# Fitting a minibinder to the PNKP phosphatase domain

How does a small protein grip a surface where greasy and polar groups lie side by side? The target, a polynucleotide kinase (PNKP) phosphatase domain-containing protein, offers hydrophobic loop residues next to helical histidines, a lysine and open backbone groups. Covering nonpolar surface is favorable, but stripping water from a polar group is costly unless it finds a new partner.

Target sequence: MSRTLPTAVIADMDGTLVDVSSIRHHAEAKDFDAFHAASADCPPNQMAIDWVKRHHARGDVILVLTGREDKWHQLSHHWLVQNMPVLFCGPFMRKAKDYRPDHEVKREMYDWLSKRYRITAAIDDRPSIISLWTELGLDVTVVPGWPQGVA

Starting binder, 65 residues: MEISEREVSEYERLWRKLQEEGSLSPAERLRYEYLSSKAPDVKFEDDPELGDAPPAMRFRLRRPQ

This is the structural model for those sequences.
């Protein structure tokens, strides 16, 4: 009998599950501590919530990956508990003082998770991360709204 | 309403099972959702003595101070 890994999908937080449109000015000012602290009060993006509900209903495990530093774990986990209508794993987070680009951090997370899950799809808003998921062969859903001219 | 030490231990066990297996039974899910909603301020503390697993697998849960 062949044993297969559970199927899973990747969901991003900021700009994907979390509607950060009201707090973008903090990130534009490069005040990322203010941005993350304010994200606790942001509403969910219903399009992304519906996407995770559909995948969960198909039997997919929901893996939440974020470029947020793990000092924000308690805030981030609380937000997910309040707003996610289905079970999820994570959030899997950047370690404090890990200054690597977001795509390197998320690639490392993917490499670890892909040994345990058959990852088939992702939802994300950041162009560099969309490129990463596409290169890895995932079925990528793009959430619009990433600022023009920002990497 | 304060979370008990027994409840924190149960929450930690379900947390870890969820991260490692990706799922919980229906009864476990109901219990997990109750505990996670009851105790939003429970502390997730990374315990590197649990090995080189990702932090989500190494958390110990503690009652808030």
């Amino acid at each position: 009998m062949s044993r297969t890994l559970p199927t899973a999908v990747i969901a991003d937080m900021d700009g994907t599950l979390v509607d950060v449109s009201s707090i973008r000015h903090h990130a534009e000012a490069k005040d990322f501590d203010a941005f993350h602290a304010a994200s606790a009060d942001c509403p969910p993006n219903q399009m992304a919530i519906d996407w995770v509900k559909r995948h969960h209903a198909r039997g997919d495990v929901i893996l939440v990956l974020t470029g947020r530093e793990d000092k924000w774990h308690q805030l981030s986990h609380h937000w997910l508990v309040q707003n996610m209508p289905v079970l999820f794993c994570g959030p899997f987070m950047r370690k404090a003082k890990d200054y690597r680009p977001d795509h390197e951090v998320k690639r490392e997370m993917y490499d670890w998770l892909s040994k345990r899950y058959r990852i088939t799809a992702a939802i994300d808003d950041r162009p560099s991360i969309i490129s990463l998921w596409t290169e890895l062969g995932l079925d990528v859903t793009v959430v619009p709204g990433w600022p023009q001219g920002v990497a | 309403m304060e979370i008990s030490e027994r409840e924190v231990s149960e929450y930690e066990r379900l947390w870890r099972k969820l991260q490692e297996e990706g799922s919980l039974s229906p009864a476990e899910r109901l219990r997990y959702e109750y505990l996670s909603s009851k105790a939003p301020d429970v502390k997730f503390e990374d315990d590197p003595e649990l090995g080189d697993a990702p932090p989500a697998m190494r958390f110990r849960l503690r009652r808030p101070q």

The binder's first helix lies against target His77 and the loop from Leu87 to Gly90, while its second meets target Val81 and Leu87. Its strands reach target His73, and the loop between them touches target Phe92, Lys95 and Trp112. Every structure and binding effect here is computed, so however believable, none is a measurement.

Each mutant carries substitutions in the binder and is compared with the running best, initially the starting design.

## 1. Ala56→Gly

Q: What does Ala56→Gly do in the loop between the binder's strands?

A: Expected binding is about unchanged, so the starting design stays. Alanine rests on target Phe92, whereas glycine only grazes Pro91 and Phe92. Elsewhere, binder Asp46 gains a salt bridge to target Lys95, and binder Asp41 loses its backbone hydrogen bond to target Gln74. These changes may cancel.

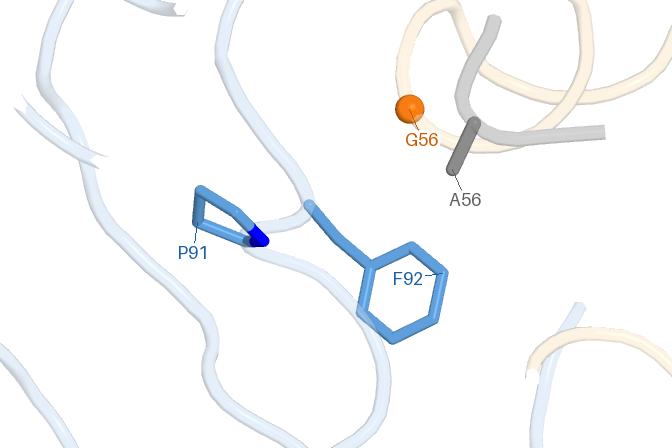
Ala56→Gly near target Pro91 and Phe92, with the old side chain gray, the new one orange and target residues blue. Here and below, any dashes link polar atoms that lie close in one sampled model; the discussion ignores those that don't recur across predictions.

## 2. Leu18→Asn

Q: How does the first helix respond to Leu18→Asn?

A: This mutant is expected to be a weaker binder. Leucine covers target Leu87 and Cys89. Asparagine keeps the Leu87 contact and hydrogen-bonds to the target's Phe88 backbone, but leaves Cys89. The new bond apparently cannot repay the lost hydrophobic packing.

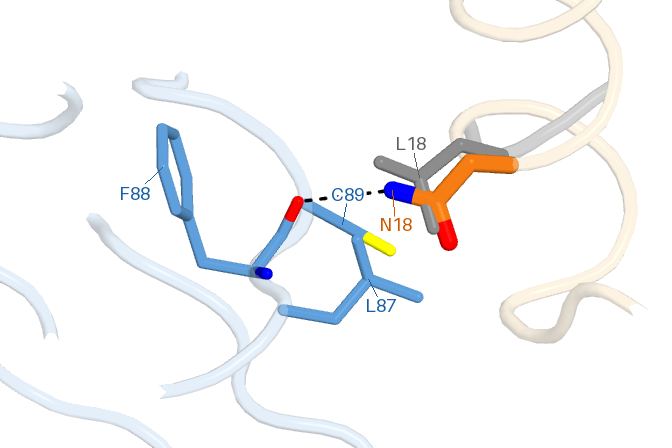
Leu18→Asn with target Leu87, Phe88 and Cys89.

## 3. Phe44→Leu and Arg58→Leu

Q: What follows from Phe44→Leu in the first strand plus Arg58→Leu in the next loop?

A: A far weaker binder is expected, with no reliable placement on the target. Binder Phe44 normally lies against target His73 and His77, and binder Arg58 sits near the similarly charged target Lys95. Removing that repulsion ought to help, which casts suspicion on the lost ring, but the effects cannot be separated.

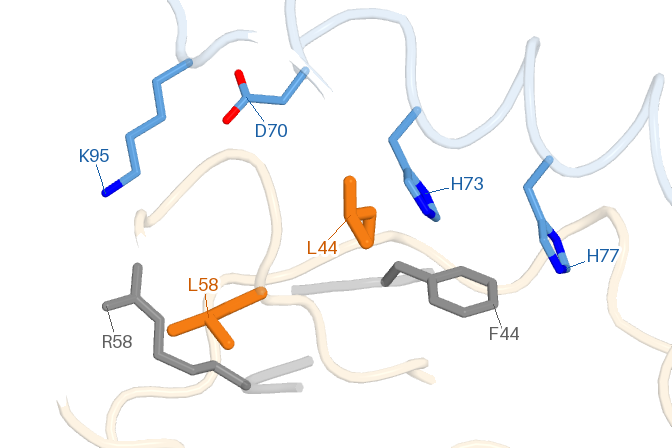
Phe44→Leu and Arg58→Leu overlaid on the earlier pose, with target Asp70, His73, His77 and Lys95.

## 4. Gln19→His and Phe59→Tyr

Q: How does Gln19→His in the first helix fare alongside Phe59→Tyr in the second strand?

A: The pair is expected to make a stronger binder and becomes the running best. Like glutamine, His19 touches target Cys89, hydrogen-bonds to the Gly90 backbone and bonds to Tyr117 through its own backbone. Its ring also reaches target Phe92. Binder Tyr59 rests on target His73 as phenylalanine does. The added ring contact is a plausible cause, though neither substitution is tested alone.

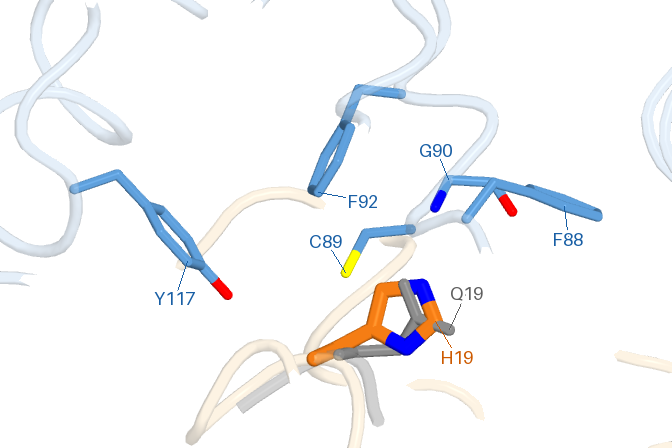
Gln19→His with target Phe88, Cys89, Gly90, Phe92 and Tyr117.

## 5. Phe44→Ala and Met57→Phe

Q: What if Phe44→Ala is combined with the loop substitution Met57→Phe?

A: The result is expected to be a much weaker binder, and its position is uncertain. Alanine has no ring to lay against target His73 and His77, while phenylalanine replaces a flexible methionine that touches target Phe92 and Trp112. This mutant alone cannot say which matters.

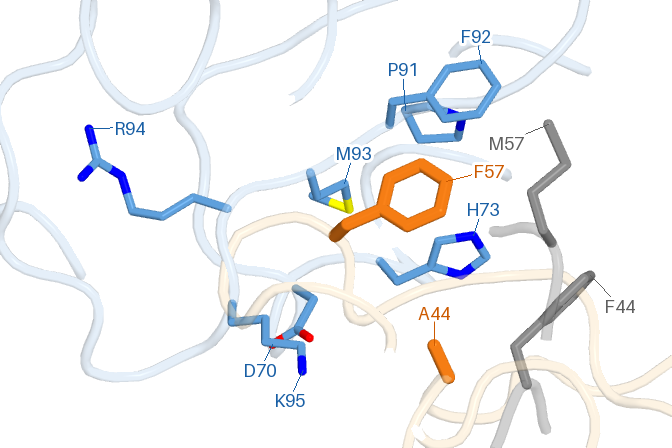
Met57→Phe and Phe44→Ala overlaid on the earlier pose, with target Asp70, His73 and Pro91 through Lys95.

## 6. Ala56→Gly

Q: What does Ala56→Gly do now that the binder carries His19 and Tyr59?

A: This time a weaker binder is expected. Glycine again only brushes target Phe92, but no new salt bridge appears. Binder Trp15 also loses target His77, and binder Pro54 loses target Phe92. The effect of a more flexible loop seems to depend on its surroundings.

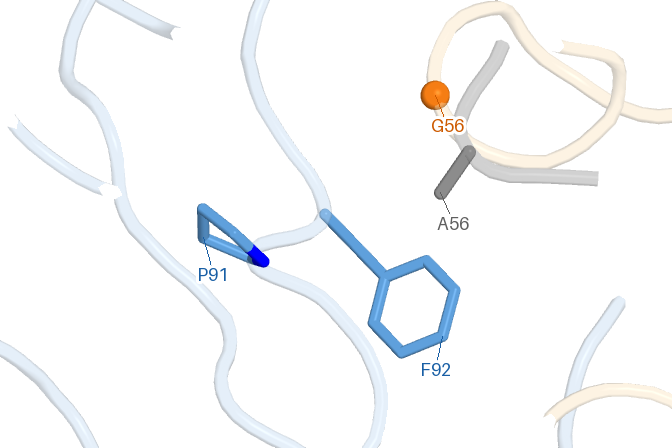
Ala56→Gly beside target Pro91 and Phe92.

## 7. Arg29→Tyr and Phe44→Leu

Q: Where does Arg29→Tyr in the second helix lead when joined by Phe44→Leu?

A: It gives what is expected to be a far weaker binder, without a trustworthy pose. In the running best, Arg29 leans on target Leu87 and Phe44 on target His73 and His77. Separate patches change at once, so either could be responsible.

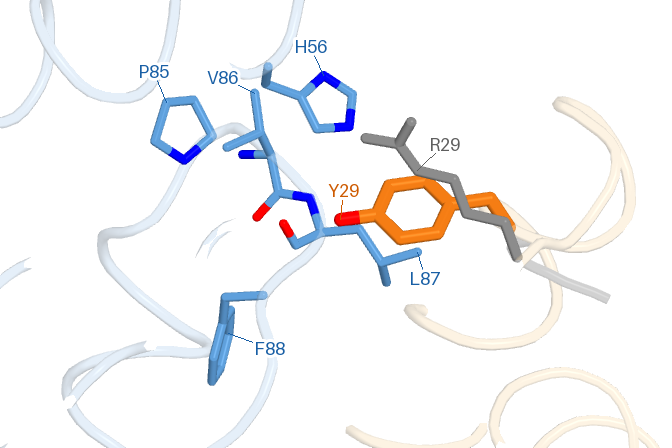
Arg29→Tyr overlaid on the earlier pose, with target His56 and Pro85 through Phe88.

## 8. Ala53→Asp

Q: What comes of adding a charge to the loop between the strands with Ala53→Asp?

A: The mutant is expected to bind about as well, and the running best stays. Alanine's contact with target Trp112 gives way to a salt bridge with target Arg116. Charge pairing and a small nonpolar contact seem to be an even trade here.

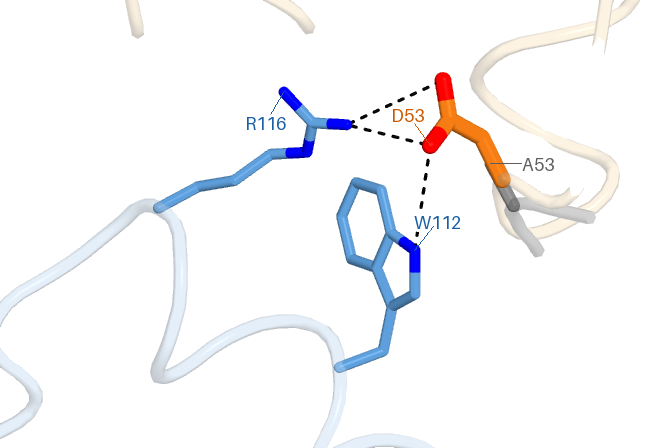
Ala53→Asp with target Trp112 and Arg116.

## 9. Ser36→Asn

Q: Does Ser36→Asn, in the second helix, alter the prediction?

A: Yes, it is expected to be a much weaker binder. Both serine and asparagine touch target Val81, so the contacts do not explain the drop. One possibility is that an amide is costly to hold against a hydrocarbon side chain.

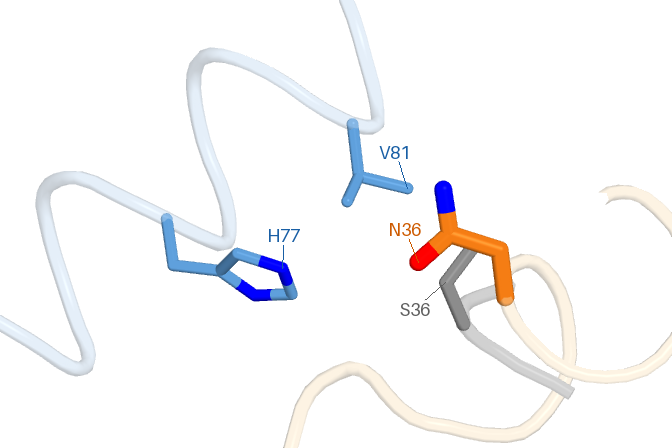
Ser36→Asn with target His77 and Val81.

## 10. Arg29→His

Q: What is the effect of Arg29→His alone?

A: Expect a far weaker binder, with no dependable pose. Arginine touches target Leu87, presumably through its long hydrocarbon stem. A short, mostly neutral ring may lack the reach or the charge this position needs.

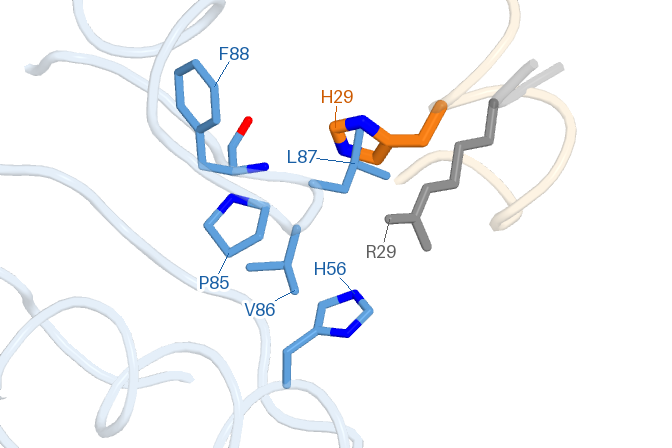
Arg29→His overlaid on the earlier pose, with target His56 and Pro85 through Phe88.

## 11. Trp15→Ala

Q: How does the binder take Trp15→Ala in its first helix?

A: The mutant is expected to be a far weaker binder, and no convincing complex emerges. Tryptophan's broad ring lies on target His77, a surface that a methyl group is unlikely to cover. The ring may also support the binder's own fold.

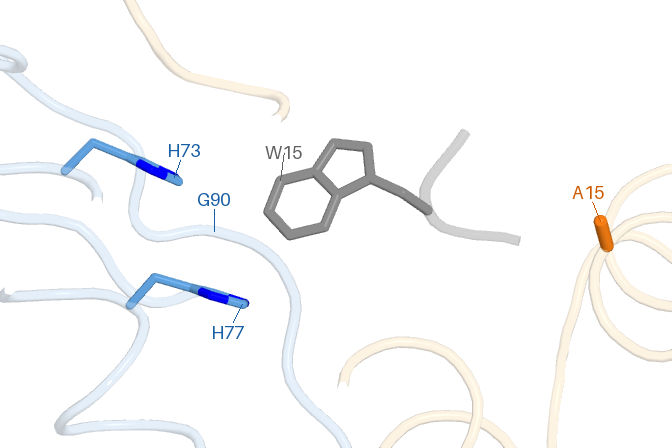
Trp15→Ala overlaid on the earlier pose, with target His73, His77 and Gly90.

## 12. Glu33→Tyr

Q: What does Glu33→Tyr bring to the second helix?

A: It yields what is expected to be a much weaker binder. Glutamate has no lasting target contact, whereas tyrosine touches target Leu87 and hydrogen-bonds to its backbone. Meanwhile, binder Pro55 leaves target Lys95. That hardly explains so large a decline, but added contacts clearly need not improve a prediction.

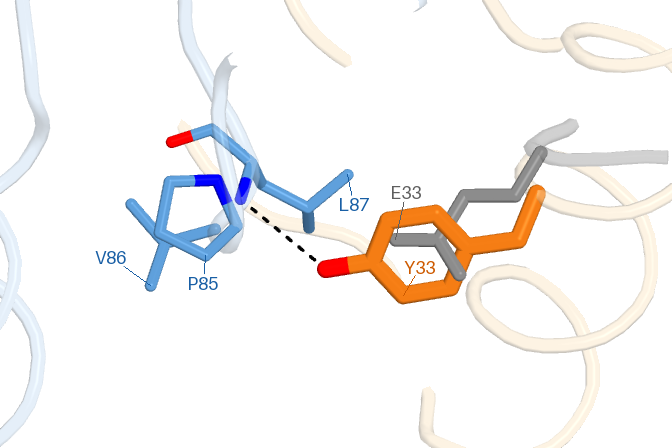
Glu33→Tyr with target Pro85, Val86 and Leu87.

## 13. Ser36→Ile

Q: How does Ser36→Ile compare?

A: Neither a stronger nor a weaker binder is expected, so serine stays. Isoleucine keeps the contact with target Val81, while binder Pro40 loses target His78. Since this larger residue is tolerated, asparagine's problem is probably its polarity or shape rather than bulk.

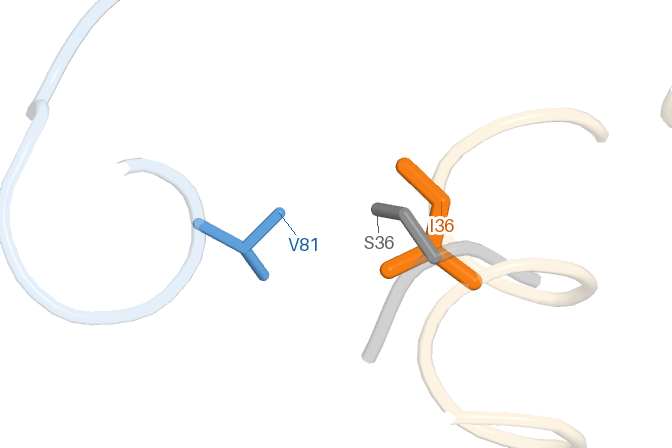
Ser36→Ile beside target Val81.

## 14. Phe44→Tyr

Q: What difference does the hydroxyl of Phe44→Tyr make?

A: A large one: the mutant is expected to be a far weaker binder and cannot be placed with confidence. The ring's seat against target His73 and His77 may leave no room or partner for a hydroxyl. Together with the paired leucine and alanine mutants, this suggests a specific need for phenylalanine.

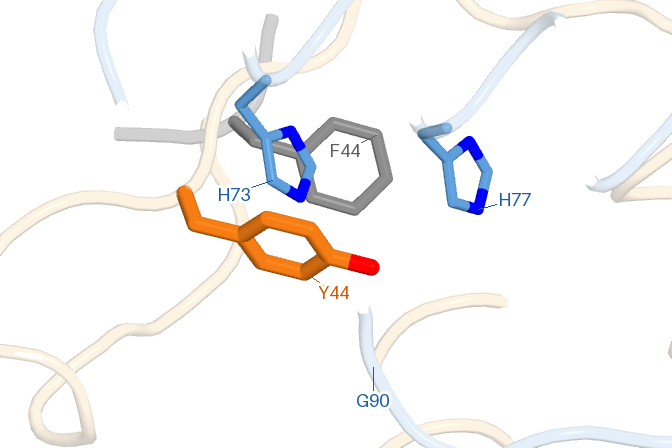
Phe44→Tyr with target His73, His77 and Gly90.

## 15. Arg29→Tyr and Arg58→Asp

Q: What happens when Arg29→Tyr accompanies Arg58→Asp?

A: Together they are expected to make a far weaker binder, with no settled pose. Aspartate could in principle attract target Lys95, which arginine should repel. However, the mutant also gives up the arginine on target Leu87, a substitution site already sensitive to histidine, so the charge reversal cannot be judged.

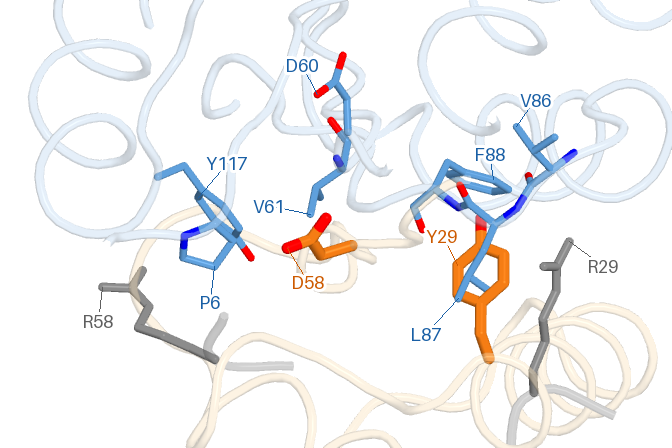
Arg29→Tyr and Arg58→Asp overlaid on the earlier pose, with target Pro6, Asp60, Val61, Val86, Leu87, Phe88 and Tyr117.

## 16. Asp46→His

Q: How does Asp46→His play out in the first strand?

A: A much weaker binder is expected. Aspartate only skims target Lys95, and histidine makes no persistent contact. Binder Val42 gains a backbone hydrogen bond to target Gln74, but binder Trp15, Ala53 and Pro55 lose target His77, Trp112 and Lys95, respectively. The negative charge may help seat this region.

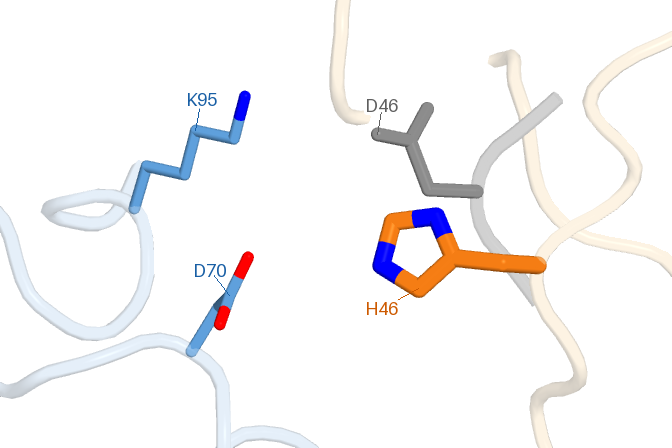
Asp46→His with target Asp70 and Lys95.

## 17. Met57→Phe

Q: What does Met57→Phe do by itself?

A: It is expected to give a stronger binder and joins the running best. Phenylalanine keeps methionine's contacts with target Phe92 and Trp112 and adds Leu113. Filling this hydrophobic patch apparently outweighs binder Pro54 leaving target Phe92 and binder Pro55 leaving target Lys95. This also points to Phe44→Ala as the trouble in mutant 5.

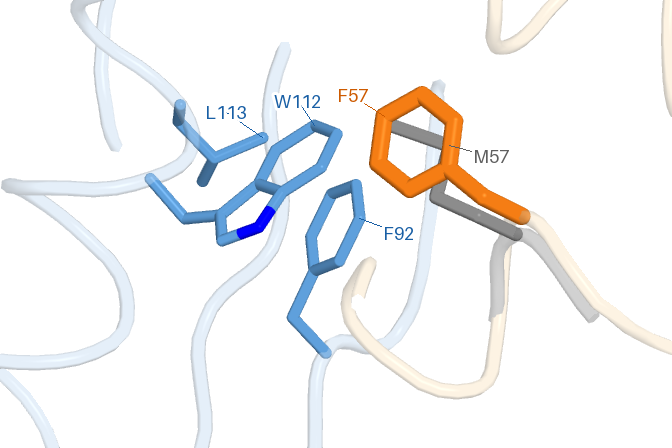
Met57→Phe with target Phe92, Trp112 and Leu113.

## 18. Glu21→Leu and Arg29→Val

Q: What results from Glu21→Leu in the first helix with Arg29→Val in the second?

A: This pair is expected to produce a far weaker binder. Glutamate grazes target Pro6 and Tyr117, and arginine touches target Leu87, but neither replacement holds a contact. The binder shifts, losing Gly22's backbone hydrogen bond to target Tyr117, Leu24's contact with target Leu87 and Ser36's with target Val81. Earlier mutants make losing Arg29 the likelier cause, though it is not isolated here.

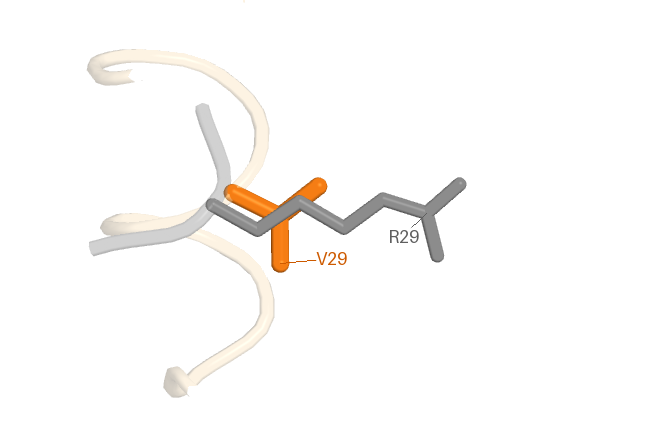
Arg29→Val, with the earlier binder overlaid on the new pose.

## 19. Ala53→Ser

Q: And what about Ala53→Ser in the loop between the strands?

A: Binding is expected to stay about the same, so alanine remains. Serine touches target Trp112 as alanine does. Considering aspartate too, this position seems relaxed about polarity.

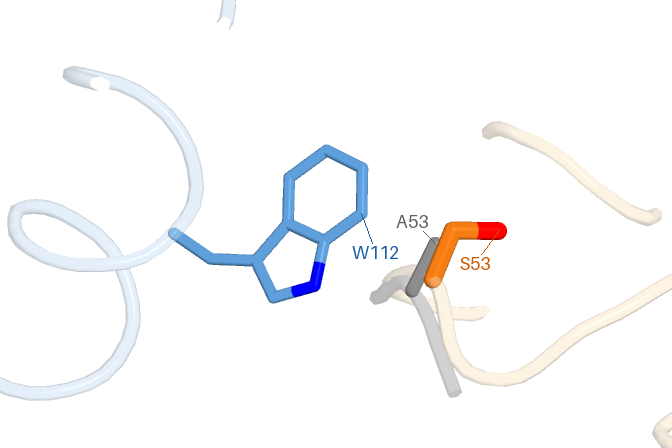
Ala53→Ser beside target Trp112.

## The resulting design

The best design is mutant 17, carrying Gln19→His, Met57→Phe and Phe59→Tyr. It is expected to be a far stronger binder than the start, and its interface is modelled with confidence.

Final sequence: MEISEREVSEYERLWRKLHEEGSLSPAERLRYEYLSSKAPDVKFEDDPELGDAPPAFRYRLRRPQ

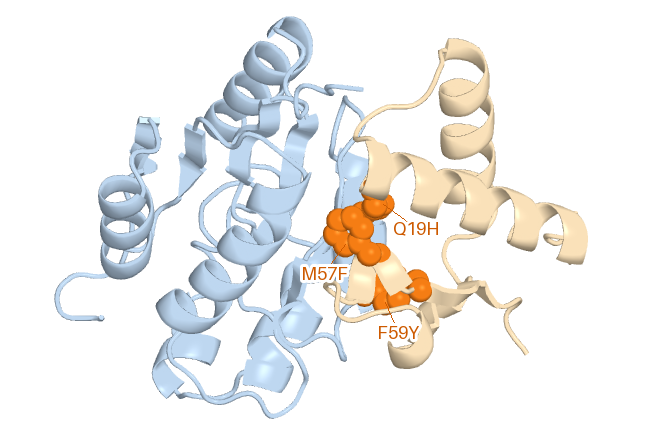
The whole final complex, with the target pale blue, the binder pale orange and side chains that differ from the start as orange spheres.

## What this target wants

The predictions favor rings against the target's rings: binder Trp15 on target His77, binder Phe44 on target His73 and His77, and binder Phe57 among target Phe92, Trp112 and Leu113. Binder His19, beside target Cys89, Gly90 and Phe92, and binder Tyr59, on target His73, are supported only as a pair.

Around target Leu87, they favor hydrophobic Leu18 and long Arg29 on the binder, accompanied by Leu24 and Tyr32. Binder position 36 accepts serine or isoleucine against target Val81, and position 53 accepts alanine, serine or aspartate. Binder Asp46 and Ala56 seem worth keeping despite their modest contacts, while the value of changing Arg58 remains open.

On the binder, the predictions argue against shrinking Trp15, replacing Phe44 or Arg29, and placing asparagine at 18 or 36, tyrosine at 33 or histidine at 46. Overall, they favor extending ring packing while preserving the contacts already in place.